User: Which surface of the target does this antibody Fv cover? The target is a bacterial antibiotic biosynthesis monooxygenase.

Target sequence: MNTLSSPGEPFVVEYIRYRIPPERAEDFVAAYRAAAVPLRESAHCLGYELTRCVEEADRWILRIHWTSVADHLEKFRRSTHFRDFFSHIAPFVDQIDEMQHYDVALAG

Starting heavy and light chains: VH: QVQLQESGPGLVKPSETLSLTCTVSGFGKIPADWHWVRQAPGKGLEWLGVIDSLGVTHYNTPFTSRLTISVDTSKNQFSLKLSSVTAADTAVYYCARSTFYVIIHWGQGTLVTVSS VL: EIVLTQSPDFQSVTPKEKVTITCRASQSLGVLFHWYQQKPDQSPKLLIKHVNKLESGIPSRFSGSGSGTDFTLTINSLEAEDAATYYCQQSLGSLWTFGQGTKLEIK

The two are predicted to dock like this:
Amino acid sequence: MNTLSSPGEPFVVEYIRYRIPPERAEDFVAAYRAAAVPLRESAHCLGYELTRCVEEADRWILRIHWTSVADHLEKFRRSTHFRDFFSHIAPFVDQIDEMQHYDVALAG
Amino acid sequence: QVQLQESGPGLVKPSETLSLTCTVSGFGKIPADWHWVRQAPGKGLEWLGVIDSLGVTHYNTPFTSRLTISVDTSKNQFSLKLSSVTAADTAVYYCARSTFYVIIHWGQGTLVTVSS
Amino acid sequence: EIVLTQSPDFQSVTPKEKVTITCRASQSLGVLFHWYQQKPDQSPKLLIKHVNKLESGIPSRFSGSGSGTDFTLTINSLEAEDAATYYCQQSLGSLWTFGQGTKLEIK
Repeated sequence: MNTLSSPGEPFVVEYIRYRIPPERAEDFVAAYRAAAVPLRESAHCLGYELTRCVEEADRWILRIHWTSVADHLEKFRRSTHFRDFFSHIAPFVDQIDEMQHYDVALAG
Repeated sequence: QVQLQESGPGLVKPSETLSLTCTVSGFGKIPADWHWVRQAPGKGLEWLGVIDSLGVTHYNTPFTSRLTISVDTSKNQFSLKLSSVTAADTAVYYCARSTFYVIIHWGQGTLVTVSS
Repeated sequence: EIVLTQSPDFQSVTPKEKVTITCRASQSLGVLFHWYQQKPDQSPKLLIKHVNKLESGIPSRFSGSGSGTDFTLTINSLEAEDAATYYCQQSLGSLWTFGQGTKLEIK
């Protein structure tokens, strides 16, 4: 199971913010449980984390650690792992409010 | 709301370079890719190529030697240059924006005629 | 290159009829398959994304289905405004392709 990596190698963090109606929450987690398989199999994914907002229960964040933005967009996105991954999450893409890559400026 | 508008000369002489610009407004926080698609009179849609948010391009095979797609982020524009044009390059040219691997926004299209 | 073959190329139909357009891909696409509508002298417009997801603002008489290499666009009770050319499109690889188009005319 891929978890968020310790910082010892260069990586970027992708934040994907979702707004998921509560009646879809169970299906959403199940979709990411299935999508996590190709993520764990990819050499470009160093870890991932799906979290639900405590204050607003319909808000969620997926964090993915990628080896680089280029490895994500040019290698993972071109792989059979991506095809499998995207097939599981495609029903939820209209619920994405934000999706961008971030360099780590400080970590503790 | 995202809007796309093509601009450039409507008439280009054979052997010269066709040059078009797409001006984009209404960006969101979802990374997008930027496409050119053309349609010869009475014909179907032909995908020409794309430039992604990293500036990496992919061109349809017949165009790899003649096509350049570039971006100017300071002007919110991306451009097409097609060199060595012939009458076969006469078409309506569309710029387009994709998110989540599907084109969701199209420009109005601009007719480019290649003629002496 | 992934080839998309639509059927039929042309269909003349009566209002209120059910219309089915098919698209066959040269390889499996997963969900990376879409339908566009183009009315005369207009830009293409997205109808259905990711096989079966209706785009916002598109009437519910349109639906999409299929999997693997075989995909279908259905118009359930055709209206006169649906006279247009319809294109399928794949986005699996780095090179995107469209089908050759299906022109619908109203009798």

Advisor: It covers a mostly helical stretch from V69 to D94 and the strand from D97 to Q100. Hydrophobic residues such as F82, F86 and M99 lie among charged ones, including E74, R77, R78 and E98. All structures and binding effects here are inferred by computation, not observed. Numbering is sequential along each chain; binder residues are marked heavy or light, and the rest are the target's.

User: The first step combines heavy K29→R in CDR-H1 with heavy L54→I and H58→Y in CDR-H2. The lysine meets E98 and the M99 backbone, the leucine covers V69, A70 and L73, and the histidine hydrogen-bonds to E74 and R78. Does this reduce affinity?

Advisor: No, it raises predicted affinity, and this becomes the current lead. The arginine trades the backbone bond for a salt bridge with E98, the isoleucine and tyrosine keep their predecessors' partners, and light L32 reaches F82. The salt bridge may help, but no swap can be credited alone.

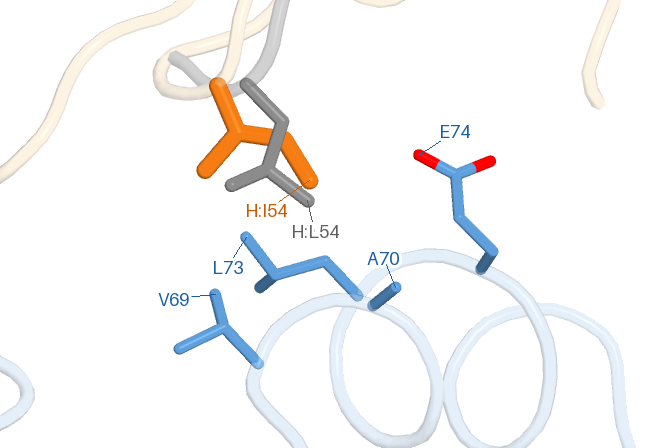
Heavy L54→I beside V69, A70, L73 and E74, with the old side chain gray, the new one orange and target residues blue. Dashes in these pictures mark polar contacts in a single prediction; the discussion ignores those that don't recur across predictions.

User: Heavy P31 in CDR-H1 rests against M99. Is heavy P31→L a gain or a loss, in your view?

Advisor: Seemingly neither; the prediction is a wash, so the lead keeps proline. Leucine still touches M99 and adds a backbone hydrogen bond to it, while its neighbors reach D97 and Q100. Light L32 leaves F82, which may offset those additions.

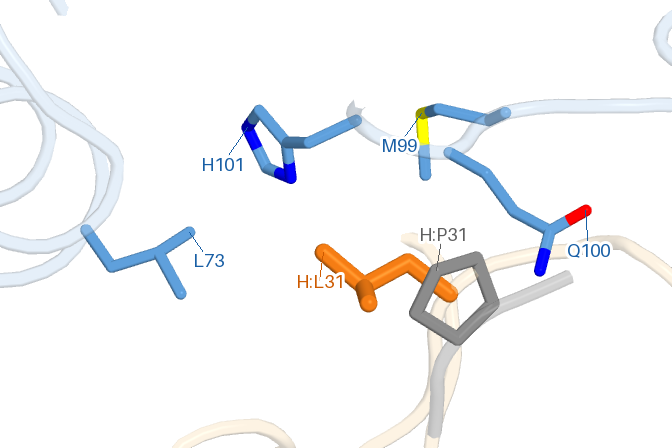
Heavy P31→L with target L73, M99, Q100 and H101.

User: Light K49, a framework residue, forms a salt bridge with D94. Choose one label for light K49→E: beneficial, detrimental or neutral.

Advisor: Detrimental, by a large predicted margin. The variant cannot be placed reliably on the target, so its contacts are unknown. Reversing the charge probably turns attraction to D94 into repulsion.

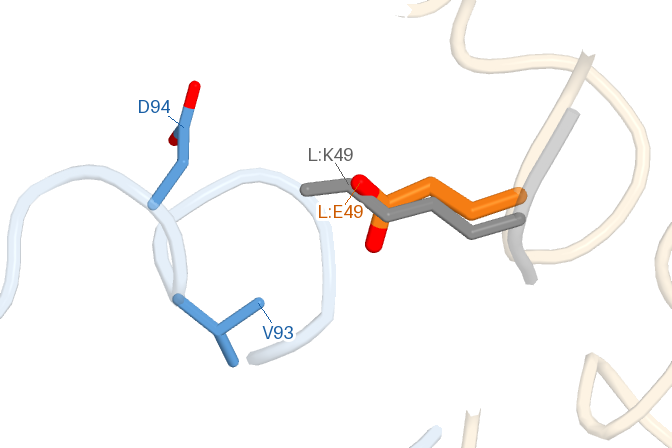
Light K49→E with target V93 and D94.

User: Heavy Y58 hydrogen-bonds to E74 and R78 and lies against the latter. Is the effect of heavy Y58→R positive, negative or null?

Advisor: Probably negative, as modelled, so tyrosine stays. The new arginine still touches R78, but the hydrogen bonds are gone and positive charges sit close together, which is likely unfavorable.

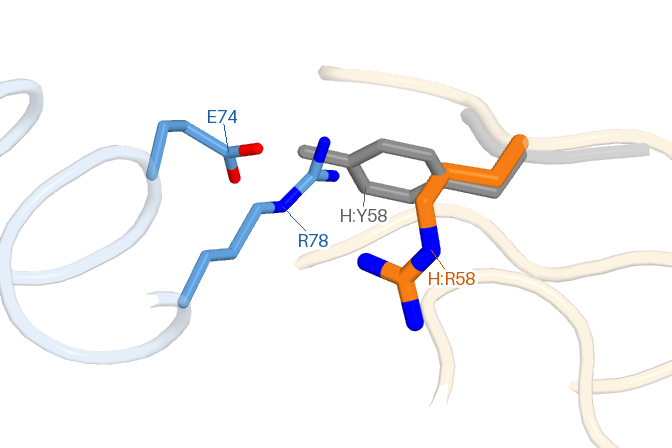
Heavy Y58→R with target E74 and R78.

User: Heavy Y101 in CDR-H3 sits against R77, F82 and F86. Is heavy Y101→K worth pursuing?

Advisor: No, it is predicted to bind far worse, and no dependable bound arrangement emerges. Lysine would bring a positive charge beside R77 and into largely hydrophobic surroundings, a plausible reason for the drop.

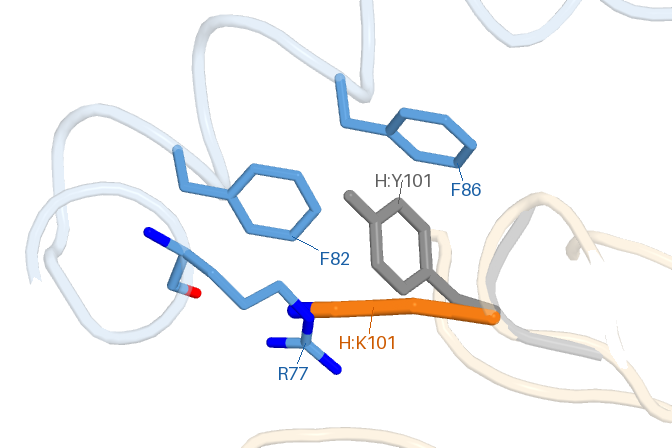
Heavy Y101→K laid onto the earlier design's pose, with target R77, F82 and F86.

User: Heavy V56 in CDR-H2 contacts E74. Does heavy V56→A reduce affinity?

Advisor: No, computed affinity rises, and alanine joins the current lead. It only grazes E74, and heavy Y58 loses its hydrogen bond to that residue. The contacts do not explain the gain, though a smaller side chain might leave the carboxylate more room for water.

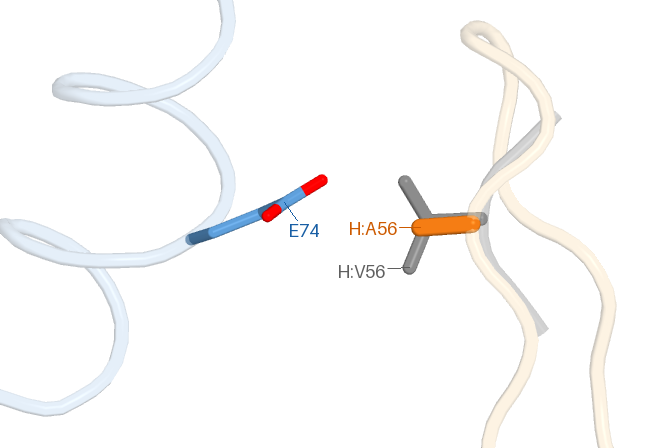
Heavy V56→A with target E74.

User: Take heavy I30→T in CDR-H1 with light S28→R and L32→F in CDR-L1. The isoleucine touches I96, E98 and M99, the serine has a backbone hydrogen bond with R83, and the leucine meets F82 and F86. Gain or loss?

Advisor: Seemingly a large loss in predicted binding, so none is kept. Threonine only skims I96 and M99, arginine finds no lasting partner, and phenylalanine touches F82, R83 and F86. Thinner hydrophobic contact near the strand and the missing R83 bond could both matter, but this step cannot separate the swaps.

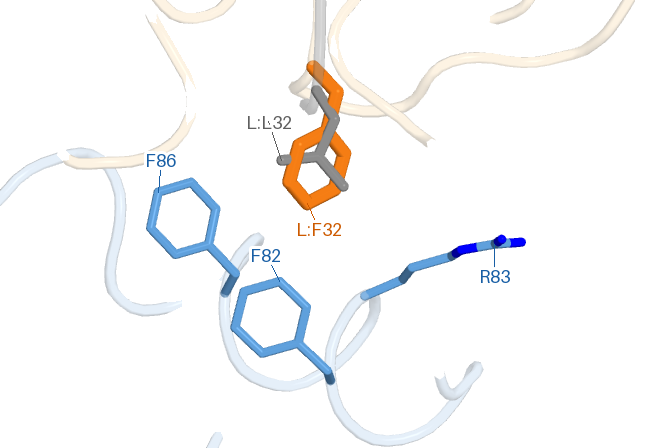
Light L32→F with target F82, R83 and F86.

User: Heavy Y101 still contacts R77, F82 and F86. Would you label heavy Y101→M beneficial, detrimental or neutral?

Advisor: Beneficial in the prediction, and it enters the current lead. Methionine keeps R77 and F82 but gives up F86. R77 loses backbone hydrogen bonds with light S91 and light L92 and gains a salt bridge with heavy D33. A flexible, uncharged side chain may give R77 room to form that pair.

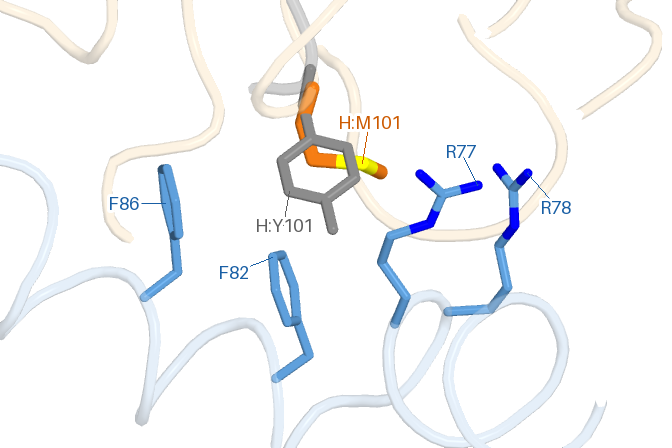
Heavy Y101→M with target R77, R78, F82 and F86.

User: Light S28 has its backbone hydrogen bond with R83. Is light S28→R alone positive, negative or null?

Advisor: Negative for modelled affinity, so serine stays. Arginine again settles on nothing in the target, and light L32 loses contact with R83. Repulsion from R83 may disturb the loop. This swap could therefore account for some of the earlier combined loss.

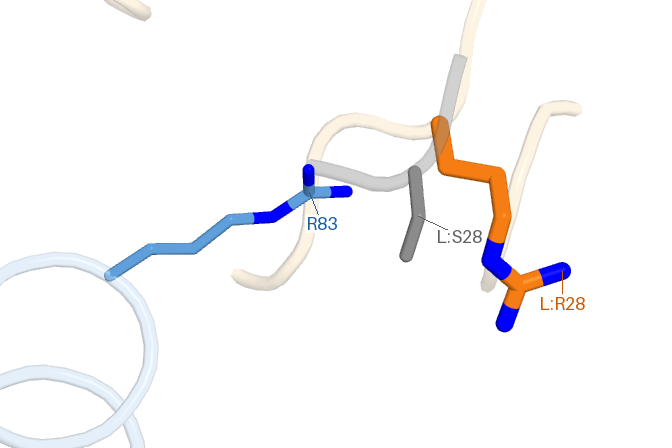
Light S28→R with target R83.

User: Heavy R29 pairs with E98 and the M99 backbone, heavy F100 in CDR-H3 nestles among F86, V93, I96 and M99, and light V31 in CDR-L1 touches F86 and S87. Is combining heavy R29→L, heavy F100→I and light V31→K worth pursuing?

Advisor: No, expected binding is far worse, and there is no trustworthy model of the contacts. The swaps remove a salt-bridging charge, take an aromatic ring from a hydrophobic patch and put a charge near F86. Any of these could contribute.

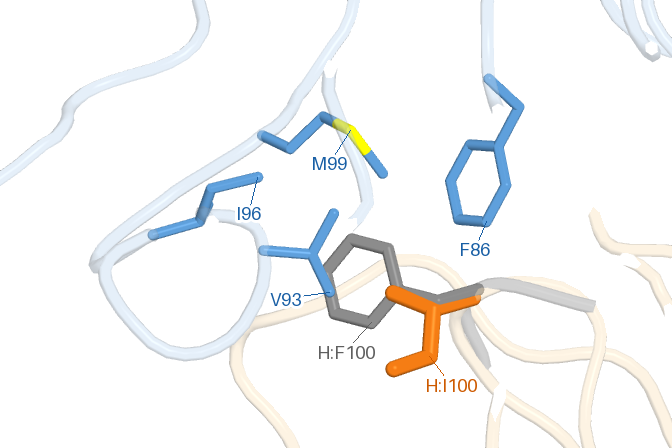
Heavy F100→I laid onto the earlier design's pose, with target F86, V93, I96 and M99.

User: Light G30 in CDR-L1 just brushes R83 and S87. Does light G30→T reduce affinity?

Advisor: Yes, predicted affinity falls sharply. Threonine leans on R83, but light S28 loses its bond to that residue, and light L32 leaves F82 and R83. Glycine's small size or backbone freedom probably lets the loop seat its neighbors.

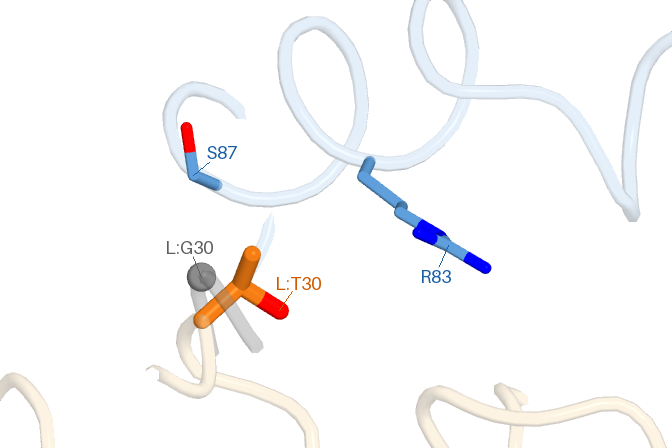
Light G30→T with target R83 and S87.

User: Heavy Y58 lies against R78. In CDR-L3, light G93 has a backbone hydrogen bond with R78, and light W96 grazes it. Are heavy Y58→M, light G93→Y and light W96→V together a gain or a loss?

Advisor: Apparently a wash for computed binding, so the lead is unchanged. Methionine maintains contact with R78, the new tyrosine meets S79 and T80, and valine has no stable partner. Light S94 also reaches R78. Gains and losses may cancel, or each swap may matter little.

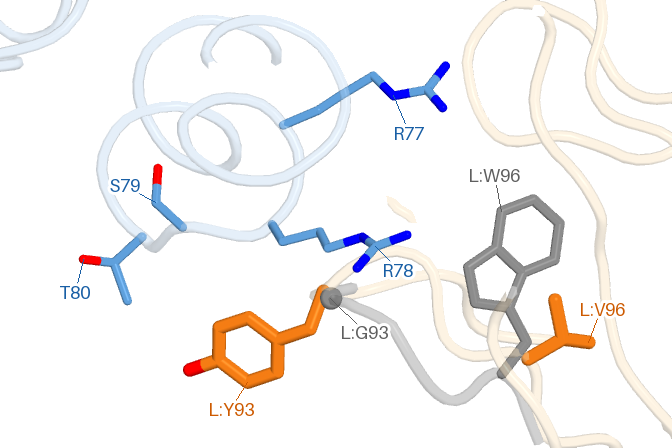
Light G93→Y and W96→V with target R77, R78, S79 and T80.

User: Heavy M101 touches R77 and F82. Which label fits heavy M101→L: beneficial, detrimental or neutral?

Advisor: Detrimental, as predicted binding weakens. Leucine holds F82 but loses R77, and the bond between light G93 and R78 disappears. Hydrophobicity alone seems insufficient here; methionine's longer, unbranched chain may fit alongside R77 better.

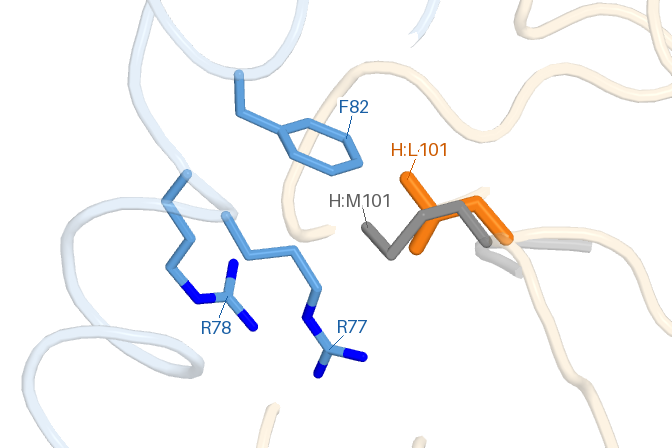
Heavy M101→L with target R77, R78 and F82.

User: Heavy P31 rests on M99, heavy S53 in CDR-H2 hardly reaches L73, and heavy Y58 contacts R78. Is the joint effect of heavy P31→R, S53→A and Y58→F positive, negative or null?

Advisor: Strongly negative in the prediction. Arginine forms a salt bridge with E14, touches target L73, M99 and H101, and bonds to the M99 backbone. Alanine and phenylalanine keep the old contacts. However, heavy I30 comes away from E98 and M99, and light S28 loses its R83 bond. Those losses may outweigh the additions, though no single swap can be blamed.

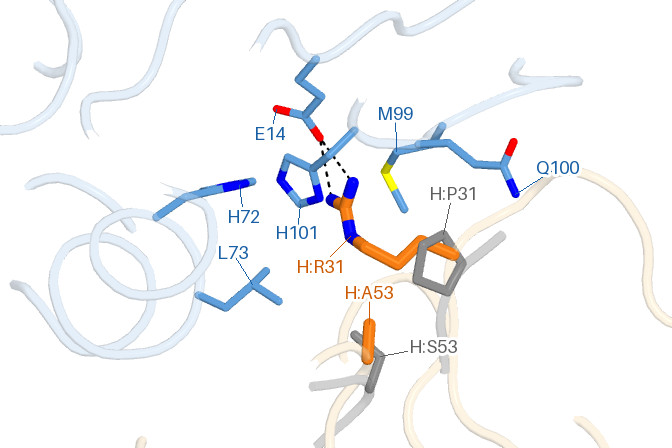
Heavy P31→R and S53→A with target E14, H72, L73, M99, Q100 and H101.

User: Heavy F100 sits among F86, V93, I96 and M99. Is heavy F100→W worth pursuing?

Advisor: No, it is modelled to bind far worse. Tryptophan retains V93, I96 and M99 but loses F86, while light L32 parts from F82 and R83. The larger ring probably fits this patch poorly and shifts the neighboring loops.

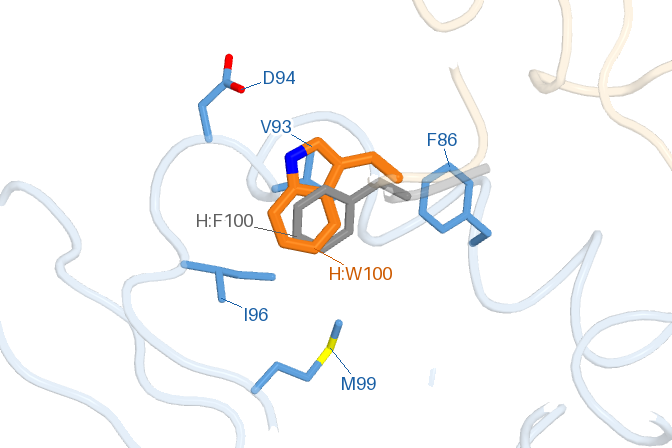
Heavy F100→W with target F86, V93, D94, I96 and M99.

User: Which design comes out best overall?

Advisor: The one carrying heavy K29→R, L54→I, V56→A, H58→Y and Y101→M, with the light chain unchanged. It is predicted to bind far better than the start, and its interface is modelled with confidence.

Final sequences: VH: QVQLQESGPGLVKPSETLSLTCTVSGFGRIPADWHWVRQAPGKGLEWLGVIDSIGATYYNTPFTSRLTISVDTSKNQFSLKLSSVTAADTAVYYCARSTFMVIIHWGQGTLVTVSS VL: EIVLTQSPDFQSVTPKEKVTITCRASQSLGVLFHWYQQKPDQSPKLLIKHVNKLESGIPSRFSGSGSGTDFTLTINSLEAEDAATYYCQQSLGSLWTFGQGTKLEIK

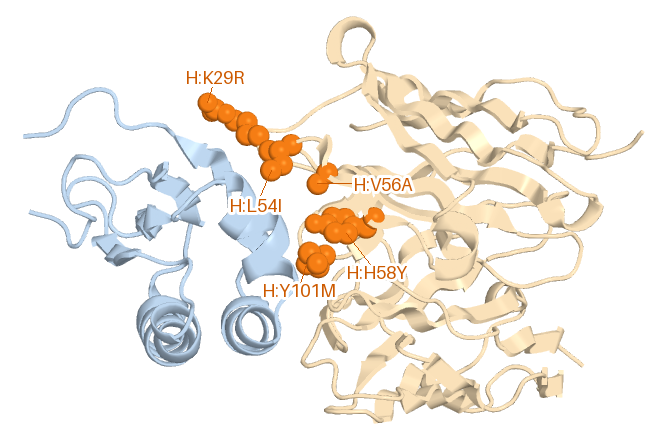
The whole final complex, with the target pale blue, the binder pale orange and side chains that differ from the start as orange spheres.

User: What does this target want from a binder?

Advisor: The predictions favor a closely fitted hydrophobic center: phenylalanine at heavy 100 against F86, V93, I96 and M99, and methionine at heavy 101 against R77 and F82. Heavy I30, heavy I54, light V31 and light L32 extend that nonpolar surface, though their individual contributions are not isolated.

Around it, they favor complementary charges, most clearly light K49 with D94, alongside heavy R29 with E98 and heavy D33 with R77. They also favor small residues: alanine at heavy 56 by E74, and serine at light 28 and glycine at light 30 by R83.

They disfavor an acid at light 49, tryptophan at heavy 100, leucine at heavy 101, and positive charges near the target's arginines, at heavy 101, light 28 and probably heavy 58. Added contacts bring no predicted benefit in the variants where they come at the cost of heavy I30's hold on the strand or light L32's on F82.